# Editing a minibinder against an ACT domain-containing protein

The target is an ACT domain-containing protein from Euryarchaeota.

Target sequence: MRTYDLIKIKNKGIIELPEDIALELGIVEGAYLLAEIDEKDKELSFERIALPGKDLVEINAVLEDKPGVLAKIASEFGKQNINILFNESDELEYGNLAALVVIVDISKSKISLEELEKHLKSMEFVKELEVKKID

Starting binder sequence: ERERERERVVDAELYVNGKTFPVRMTQKGGRYRFRQLDNDDDDDDVDDDTYLYLNELIASIMTLLFGF

In silico complex, binder last:
Amino acid sequence: MRTYDLIKIKNKGIIELPEDIALELGIVEGAYLLAEIDEKDKELSFERIALPGKDLVEINAVLEDKPGVLAKIASEFGKQNINILFNESDELEYGNLAALVVIVDISKSKISLEELEKHLKSMEFVKELEVKKID
Amino acid sequence: ERERERERVVDAELYVNGKTFPVRMTQKGGRYRFRQLDNDDDDDDVDDDTYLYLNELIASIMTLLFGF
Repeated sequence: MRTYDLIKIKNKGIIELPEDIALELGIVEGAYLLAEIDEKDKELSFERIALPGKDLVEINAVLEDKPGVLAKIASEFGKQNINILFNESDELEYGNLAALVVIVDISKSKISLEELEKHLKSMEFVKELEVKKID
Repeated sequence: ERERERERVVDAELYVNGKTFPVRMTQKGGRYRFRQLDNDDDDDDVDDDTYLYLNELIASIMTLLFGF
């Protein structure tokens, strides 16, 4: 596999990968890429996070920044047979709150997305919650 | 001395129910990130209990790093 390629943008917001690169990296129709954006260095990188046919959901939460809070959330996903593909947490500067972003695969979930949302919102340390289906 | 905050990256393989899950954990300042690498379609047969144990292992590592 070559280590570089020159790609000209033909349509705004669309990057066409050469077929050989797409095949070597397993970037097939319906696959999901996680985009990491570094505005400081003007960098954009992609990695395949899921193959086609997965049912991905993004969950954004504001949590109390207390010992064991993230562990409780992760365990709840596991109990429902929900796989965590990505998460990022960050301390919020205005207090003892943390922001959490989680991308999960609910393809094998024991409960519906509506039931999951209600359950997570019911946890005392969850201050805000937003659930977005990734199409 | 360097002025840039160092980013700590840990690559690991998590063993759950006889399967390996390669992962990358990144810490920079107060930000912690976990990512599961290489979601091969051969994982269609991952049994129900595997995600429970995998998520508990992730939770343990995140608790250690963040104190949550």

All structures are computed models, and the binding outcomes drawn from them are predictions rather than measurements.

## 1. Tyr51Asp and Ala59Trp

In the helix of the starting binder, which serves as the reference, Tyr51 rests against target Asn81 and Asn83, and Ala59 against target Ala71. The edited design comes out far behind in the prediction and cannot be placed reliably on the target. Lost aromatic packing or crowding by tryptophan could be responsible.

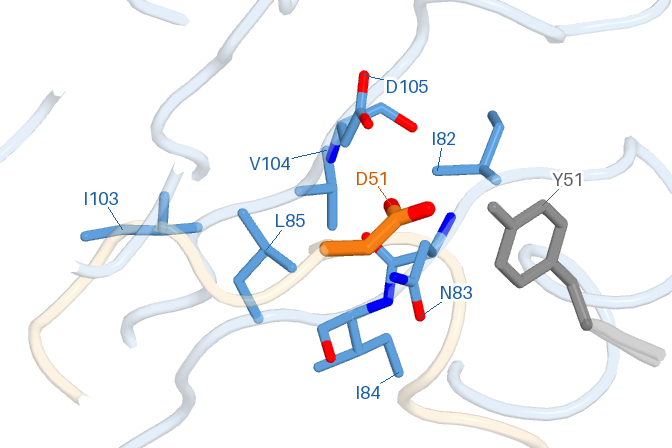
Tyr51Asp overlaid on the reference pose near target Ile82, Asn83 and Ile84, with the old side chain gray, the new one orange and target residues blue. Throughout, dashed lines are the polar contacts of just the one model drawn; the text counts only contacts that most of the models share.

## 2. Asn55Ile and Phe68Asn

Binder Asn55, in the helix, contacts target Ala74 and Ile84 and hydrogen-bonds to the Ile82 backbone; terminal Phe68 lies against target Leu70 and Ala98. The modelled interaction gets much weaker, with no dependable pose. Isoleucine lacks a hydrogen-bonding side chain and asparagine suits a nonpolar patch poorly, so either edit may contribute.

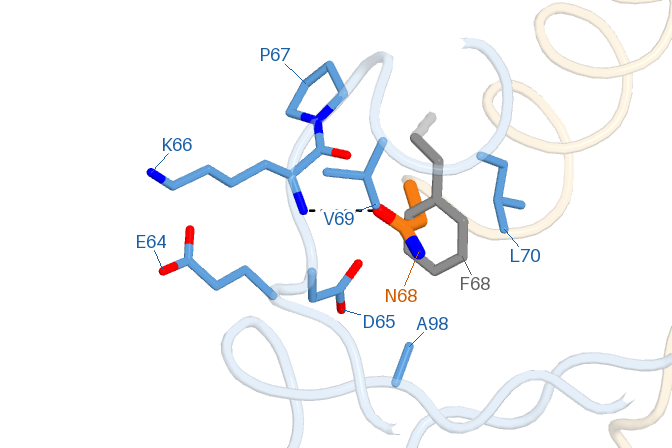
Phe68Asn near target Pro67, Leu70 and Ala98.

## 3. Phe68Leu

Leucine replaces the binder's terminal ring, which contacts target Leu70 and Ala98. The prediction is essentially unchanged, and the reference stays. Leu68 only grazes target Leu70 and Ser89, suggesting that the phenylalanine's packing adds little.

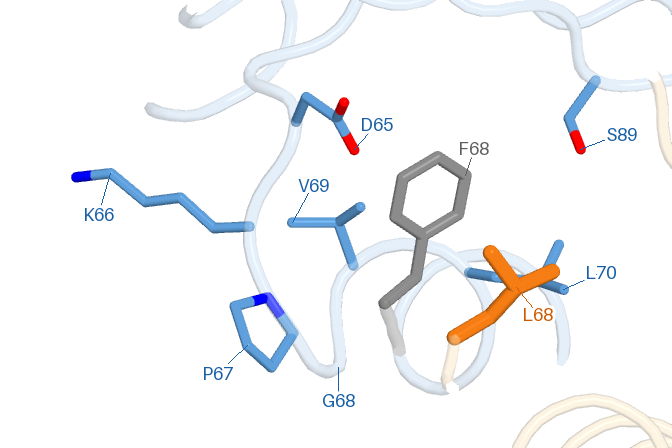
Phe68Leu near target Leu70 and Ser89.

## 4. Ala59Met and Met62Ser

Along the binder helix, Ala59 sits against target Ala71, while Met62 just reaches target Asn87. The predicted effect is negative, and the binder's placement becomes uncertain. Both designs that enlarge Ala59 fall behind, hinting at limited room there, although neither tests that position alone.

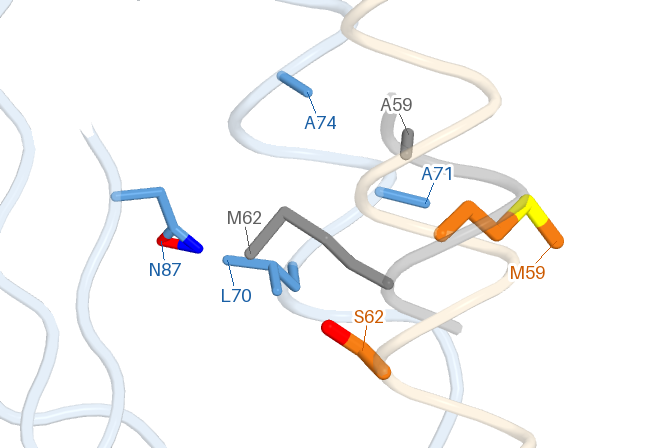
Ala59Met and Met62Ser with target Leu70, Ala71, Ala74 and Asn87.

## 5. Tyr32Arg and Phe66Met

Tyr32, in the binder's third strand, forms a backbone hydrogen bond with target Ser89; binder Phe66, in the helix, has no persistent target contact. This design comes out behind in the prediction. No reliable pose emerges, so contacts cannot explain the loss.

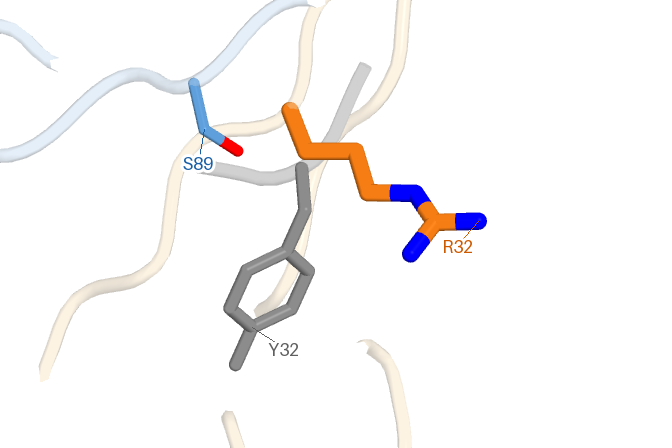
Tyr32Arg beside target Ser89.

## 6. Phe34Trp and Asp38Val

Binder Phe34 pairs through its backbone with target Asn87, and Asp38, in the following loop, forms a salt bridge with target Arg48. The modelled interaction gets much stronger, and this design becomes the reference.

Trp34 keeps the strand pairing and also packs against target Asn87, while Val38 nestles against target Arg48, Ile49 and Leu51. Binder Gly30 gains a backbone bond with target Glu91. A broader ring and a nonpolar loop residue plausibly bury more surface, but their contributions cannot be separated.

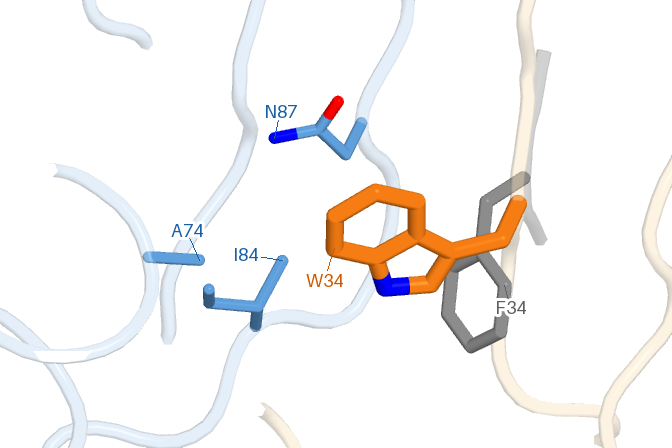
Phe34Trp with target Ala74, Ile84 and Asn87.

## 7. Tyr32Phe and Trp34Gln

Binder Tyr32 and Trp34 pair with the backbones of target Ser89 and Asn87, respectively, and Trp34 also leans on its partner. The edits have a negative predicted effect. Both pairings survive and Gln34 adds a hydrogen bond to target Asn87, but binder Gly30 loses its bond to target Glu91. The polar contact may not make up for the missing ring, though Tyr32Phe could also matter.

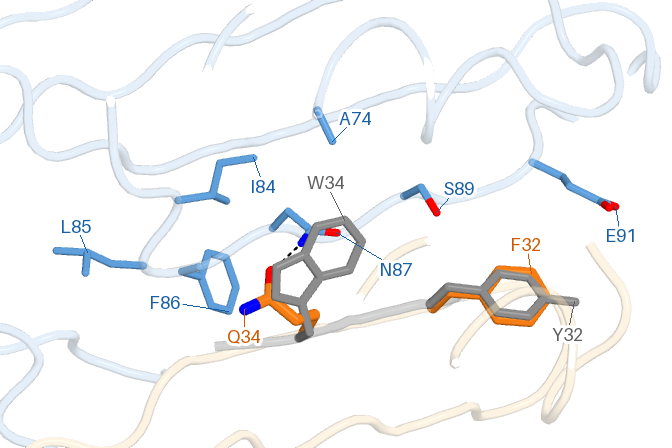
Trp34Gln and Tyr32Phe with target Asn87, Ser89 and Glu91.

## 8. Arg33Glu and Asp45His

In the binder strand, Arg33 forms salt bridges with target Glu36 and Glu88 and lies against Phe86; binder loop residue Asp45 pairs with target Lys108. The design comes out about level in the prediction and is not kept.

Glu33 still packs against target Phe86 and Glu88, despite the like charge of nearby Glu36, and His45 only brushes target Lys108. Binder Arg35 gains a salt bridge to target Glu36, which may offset the lost attraction.

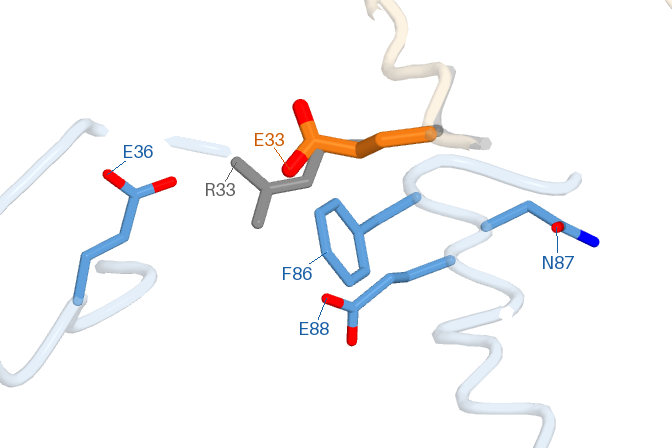
Arg33Glu with target Glu36, Phe86 and Glu88.

## 9. Gln36Met and Leu52His

Binder strand residue Gln36 hydrogen-bonds to target Asn83 and the backbones of Ile84 and Leu85. Leu52, in the binder helix, covers target Ser75, Gly78 and Lys79. The predicted effect is strongly negative.

The pose shifts: His52 finds a hydrogen bond to target Asn81, but Met36 holds no lasting contact, and binder Trp34 loses its backbone pairing with target Asn87. Removing the glutamine amide may unseat the strand, although histidine could also drive the shift.

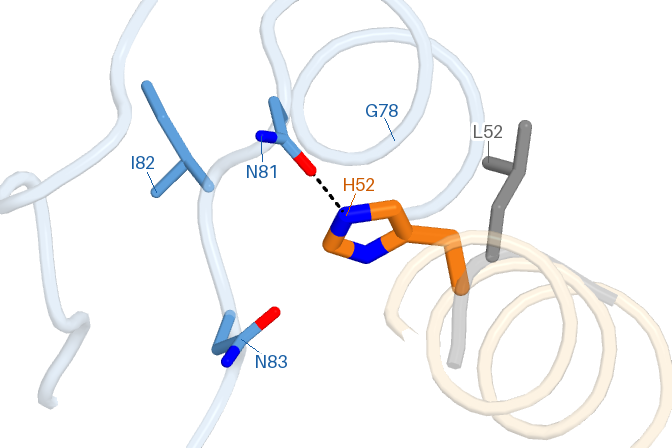
Leu52His near target Gly78, Asn81, Ile82 and Asn83, with the old binder overlaid on the new pose.

## 10. Arg24Phe

Arg24, in the binder's second strand, makes only marginal contact with target Glu47. With this single edit, the modelled interaction gets much weaker. Phe24 has no stable target partner, and binder Arg35 loses its packing against target Glu47. Positive charge near that glutamate may matter, but the contacts do not explain so large a loss.

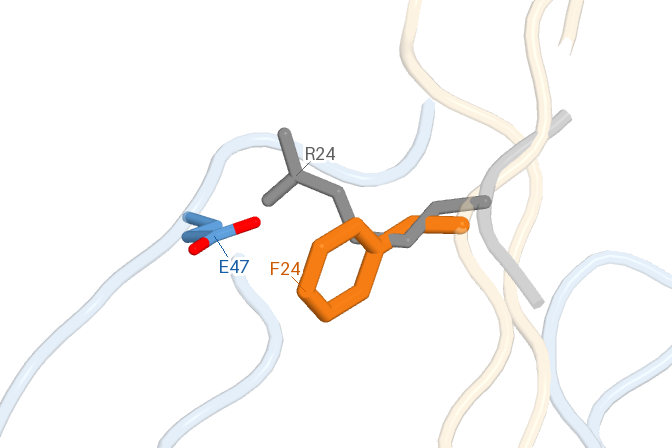
Arg24Phe near target Glu47.

## 11. Arg35Lys and Leu52Pro

Binder Arg35 forms a salt bridge with target Glu47 and rests on Phe86, while binder Leu52 meets target Ser75, Gly78 and Lys79. The prediction puts this design far behind. Lys35 bridges target Glu36 and Glu47, whereas Pro52 retains only target Gly78. Proline is the likelier cause, since it reduces packing and tends to disrupt helices, but it is not tested alone.

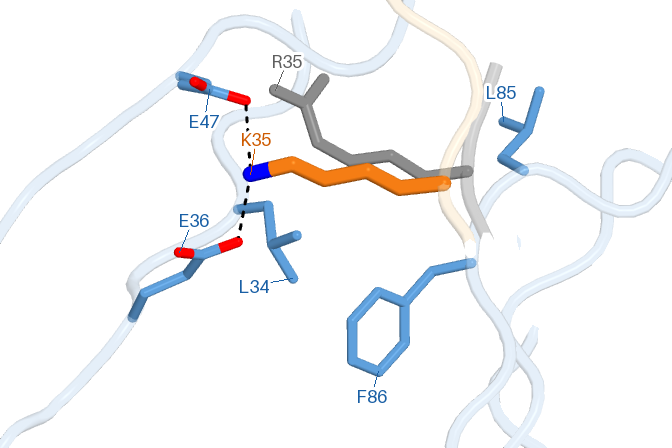
Arg35Lys with target Glu36, Glu47 and Phe86.

## 12. Phe68Tyr

This edit adds a hydroxyl to the binder's terminal ring, which lies against target Leu70. The design comes out ahead in the prediction and becomes the reference. Tyr68 shows the same packing, so the contacts leave the gain unexplained; its hydroxyl may suit the polar target residues Asn87 and Ser89 nearby.

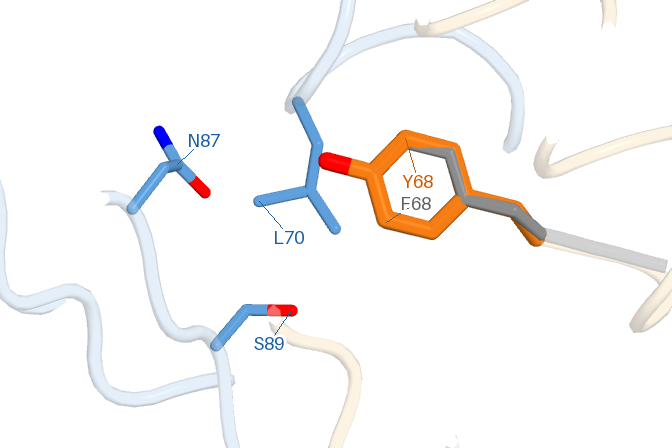
Phe68Tyr with target Leu70, Asn87 and Ser89.

## 13. Arg33Pro and Tyr68Phe

Binder Arg33 engages target Glu36, Phe86 and Glu88, and binder Tyr68 contacts target Leu70. A large negative effect is predicted, with no trustworthy pose. Restoring phenylalanine undoes the preceding gain, and proline probably adds to the loss by distorting the pairing strand. Lost charge is a poorer explanation, given that design 8 tolerates Glu33.

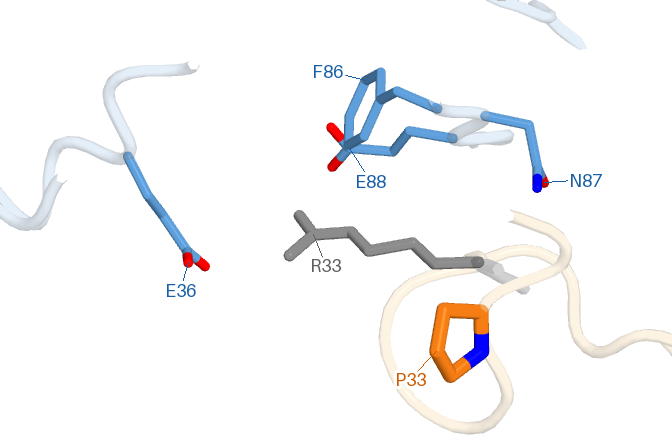
Arg33Pro with target Glu36, Phe86 and Glu88.

## 14. Tyr32Lys and Asn55Tyr

Binder Tyr32 pairs with the backbone of target Ser89. In the reference, binder Asn55 contacts target Ala74 and Ile84 and hydrogen-bonds to the Ala74 backbone. The predicted effect is positive, and both edits are carried forward.

Lys32 preserves the pairing. Tyr55 spreads across target Ala74, Phe77, Gly78 and Ile84 and hydrogen-bonds to the Ile82 and Ile84 backbones. Binder Arg24 also gains a salt bridge to target Glu47. Tyrosine appears to fit well between the target's helix and strand, but the gain could equally come from lysine near the acidic end of that strand.

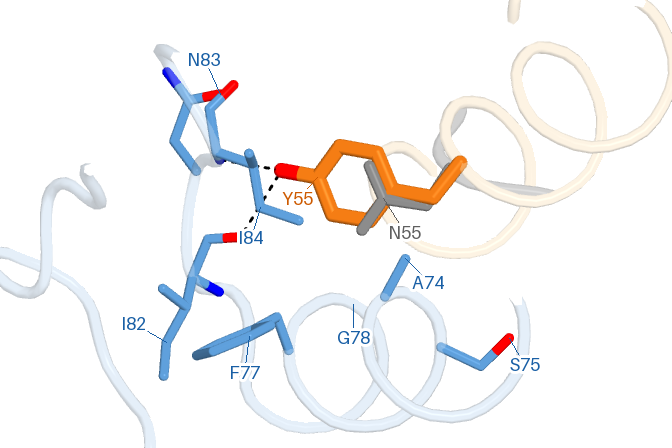
Asn55Tyr with target Ala74, Phe77, Gly78, Ile82 and Ile84.

## 15. Arg33Gln and Gln36Asn

Binder Arg33 forms salt bridges with target Glu36 and Glu88, and binder Gln36 bonds to target Asn83, Ile84 and Leu85. The modelled interaction becomes far weaker. Gln33 keeps its packing and hydrogen-bonds to target Glu88, while Asn36 retains only the backbone pairing with target Leu85. Since design 8 copes without Arg33, asparagine's shorter reach is the more plausible cause.

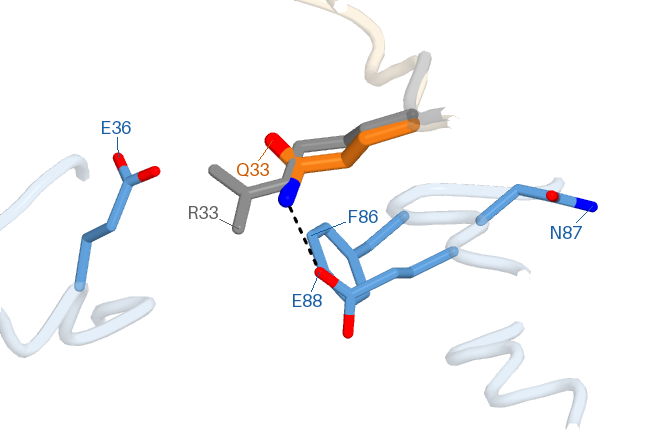
Arg33Gln with target Glu36, Phe86 and Glu88.

## 16. Tyr68Phe

In the current reference, binder Tyr68 both rests on target Leu70 and hydrogen-bonds to Asn87. Removing its hydroxyl leaves the design behind in the prediction. Phe68 makes no sustained target contact, which agrees with design 12 and suggests that the hydroxyl holds the terminal ring in place.

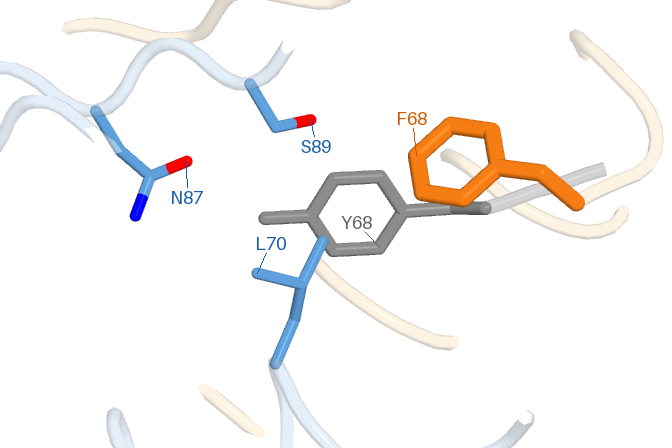
Tyr68Phe with target Leu70, Asn87 and Ser89.

## 17. Tyr15Glu and Tyr55Asn

Tyr15, in the binder's first strand, has no regular target contact, whereas binder Tyr55 touches target Ala74, Phe77, Gly78, Ile82 and Ile84. The predicted effect is roughly neutral, and the reference stays.

Asn55 makes a smaller contact, with target Ala74 and Ile84, while binder Glu56 gains a hydrogen bond to target Ser75. Either Tyr55 contributes less than its contacts suggest, or Tyr15Glu and local adjustments compensate.

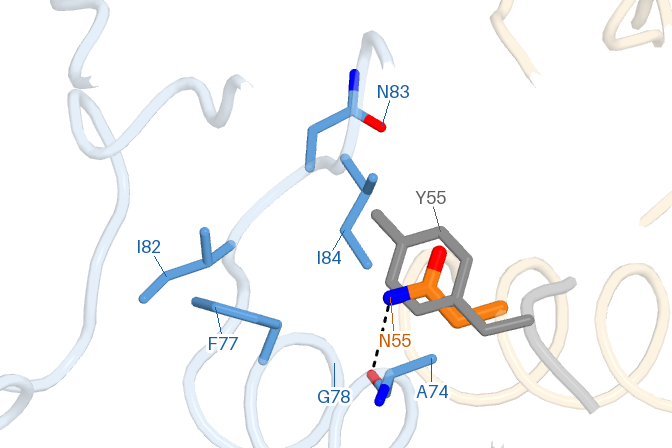
Tyr55Asn with target Ala74, Phe77, Gly78 and Ile84.

## 18. Arg31Lys and Gln36Phe

In the binder's third strand, Arg31 lies against target Glu88 and Asp90, and Gln36 bonds to target Asn83, Ile84 and Leu85. This design falls far behind in the prediction. Lys31 keeps the packing and forms a salt bridge with target Asp90, but Phe36 has no consistent contact. New contacts from binder Arg2 and Arg4 do not rescue the design, and the missing glutamine bonds are again the likely problem.

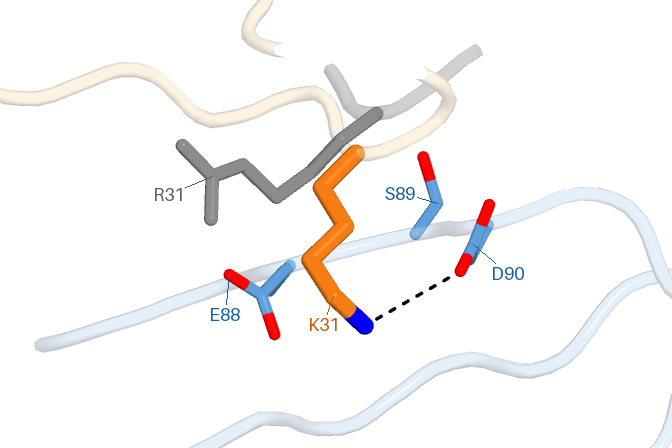
Arg31Lys with target Glu88, Ser89 and Asp90.

## 19. Trp34Tyr and Tyr55Asn

Binder Trp34 packs against target Ile84 and Asn87, and binder Tyr55 spans from target Ile84 to the helix at Ala74, Phe77 and Gly78. The modelled interaction weakens sharply.

Tyr34 keeps the same partners, and Asn55 makes the smaller contact seen in design 17. That design's neutral result points toward Trp34Tyr, or toward the cost of shrinking both side chains around target Ile84; the contacts do not settle which.

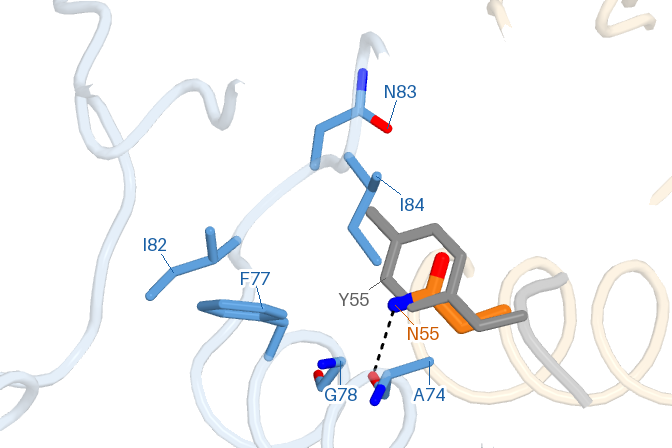
Tyr55Asn beside target Ala74, Phe77, Ile82 and Ile84.

## The final design and what the predictions favor

Design 14 is the best overall, far ahead of the starting binder in the prediction and with a confidently modelled interface. It carries Tyr32Lys, Phe34Trp, Asp38Val, Asn55Tyr and Phe68Tyr.

Final binder sequence: ERERERERVVDAELYVNGKTFPVRMTQKGGRKRWRQLVNDDDDDDVDDDTYLYLYELIASIMTLLFGY

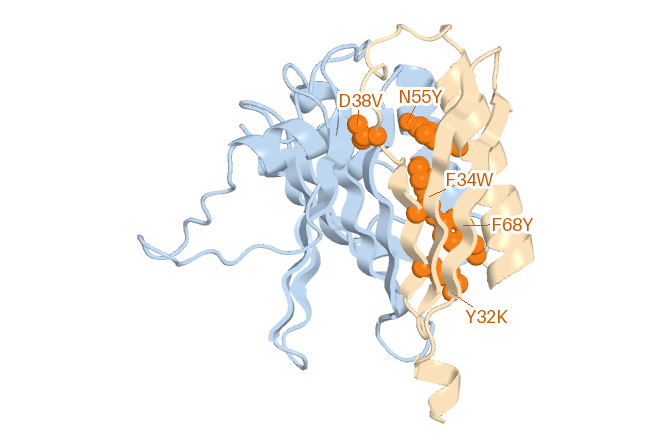
The final complex, with the target pale blue, the binder pale orange and side chains that differ from the start as orange spheres.

The predictions favor a binder strand that pairs with the target backbone from Leu85 to Ser89. At binder position 36 they favor glutamine, whose amide reaches target Asn83 and Ile84, and at position 34 a large tryptophan ring, accompanied by nonpolar Val38 against target Arg48, Ile49 and Leu51. These preferences are inferred from paired edits. Single edits support arginine over phenylalanine at binder position 24, near target Glu47, and tyrosine at 68, where it combines packing against target Leu70 with a hydrogen bond to Asn87.

In the binder helix, the favored design keeps aromatic Tyr51, nonpolar Leu52 and small Ala59, although none is tested alone. Position 55 accommodates tyrosine and, in some settings, asparagine, while strand position 33 can tolerate a charge reversal. The predictions argue against proline in the pairing strand or helix, replacing Gln36, shrinking Trp34, adding bulk at Ala59, and removing the Tyr68 hydroxyl.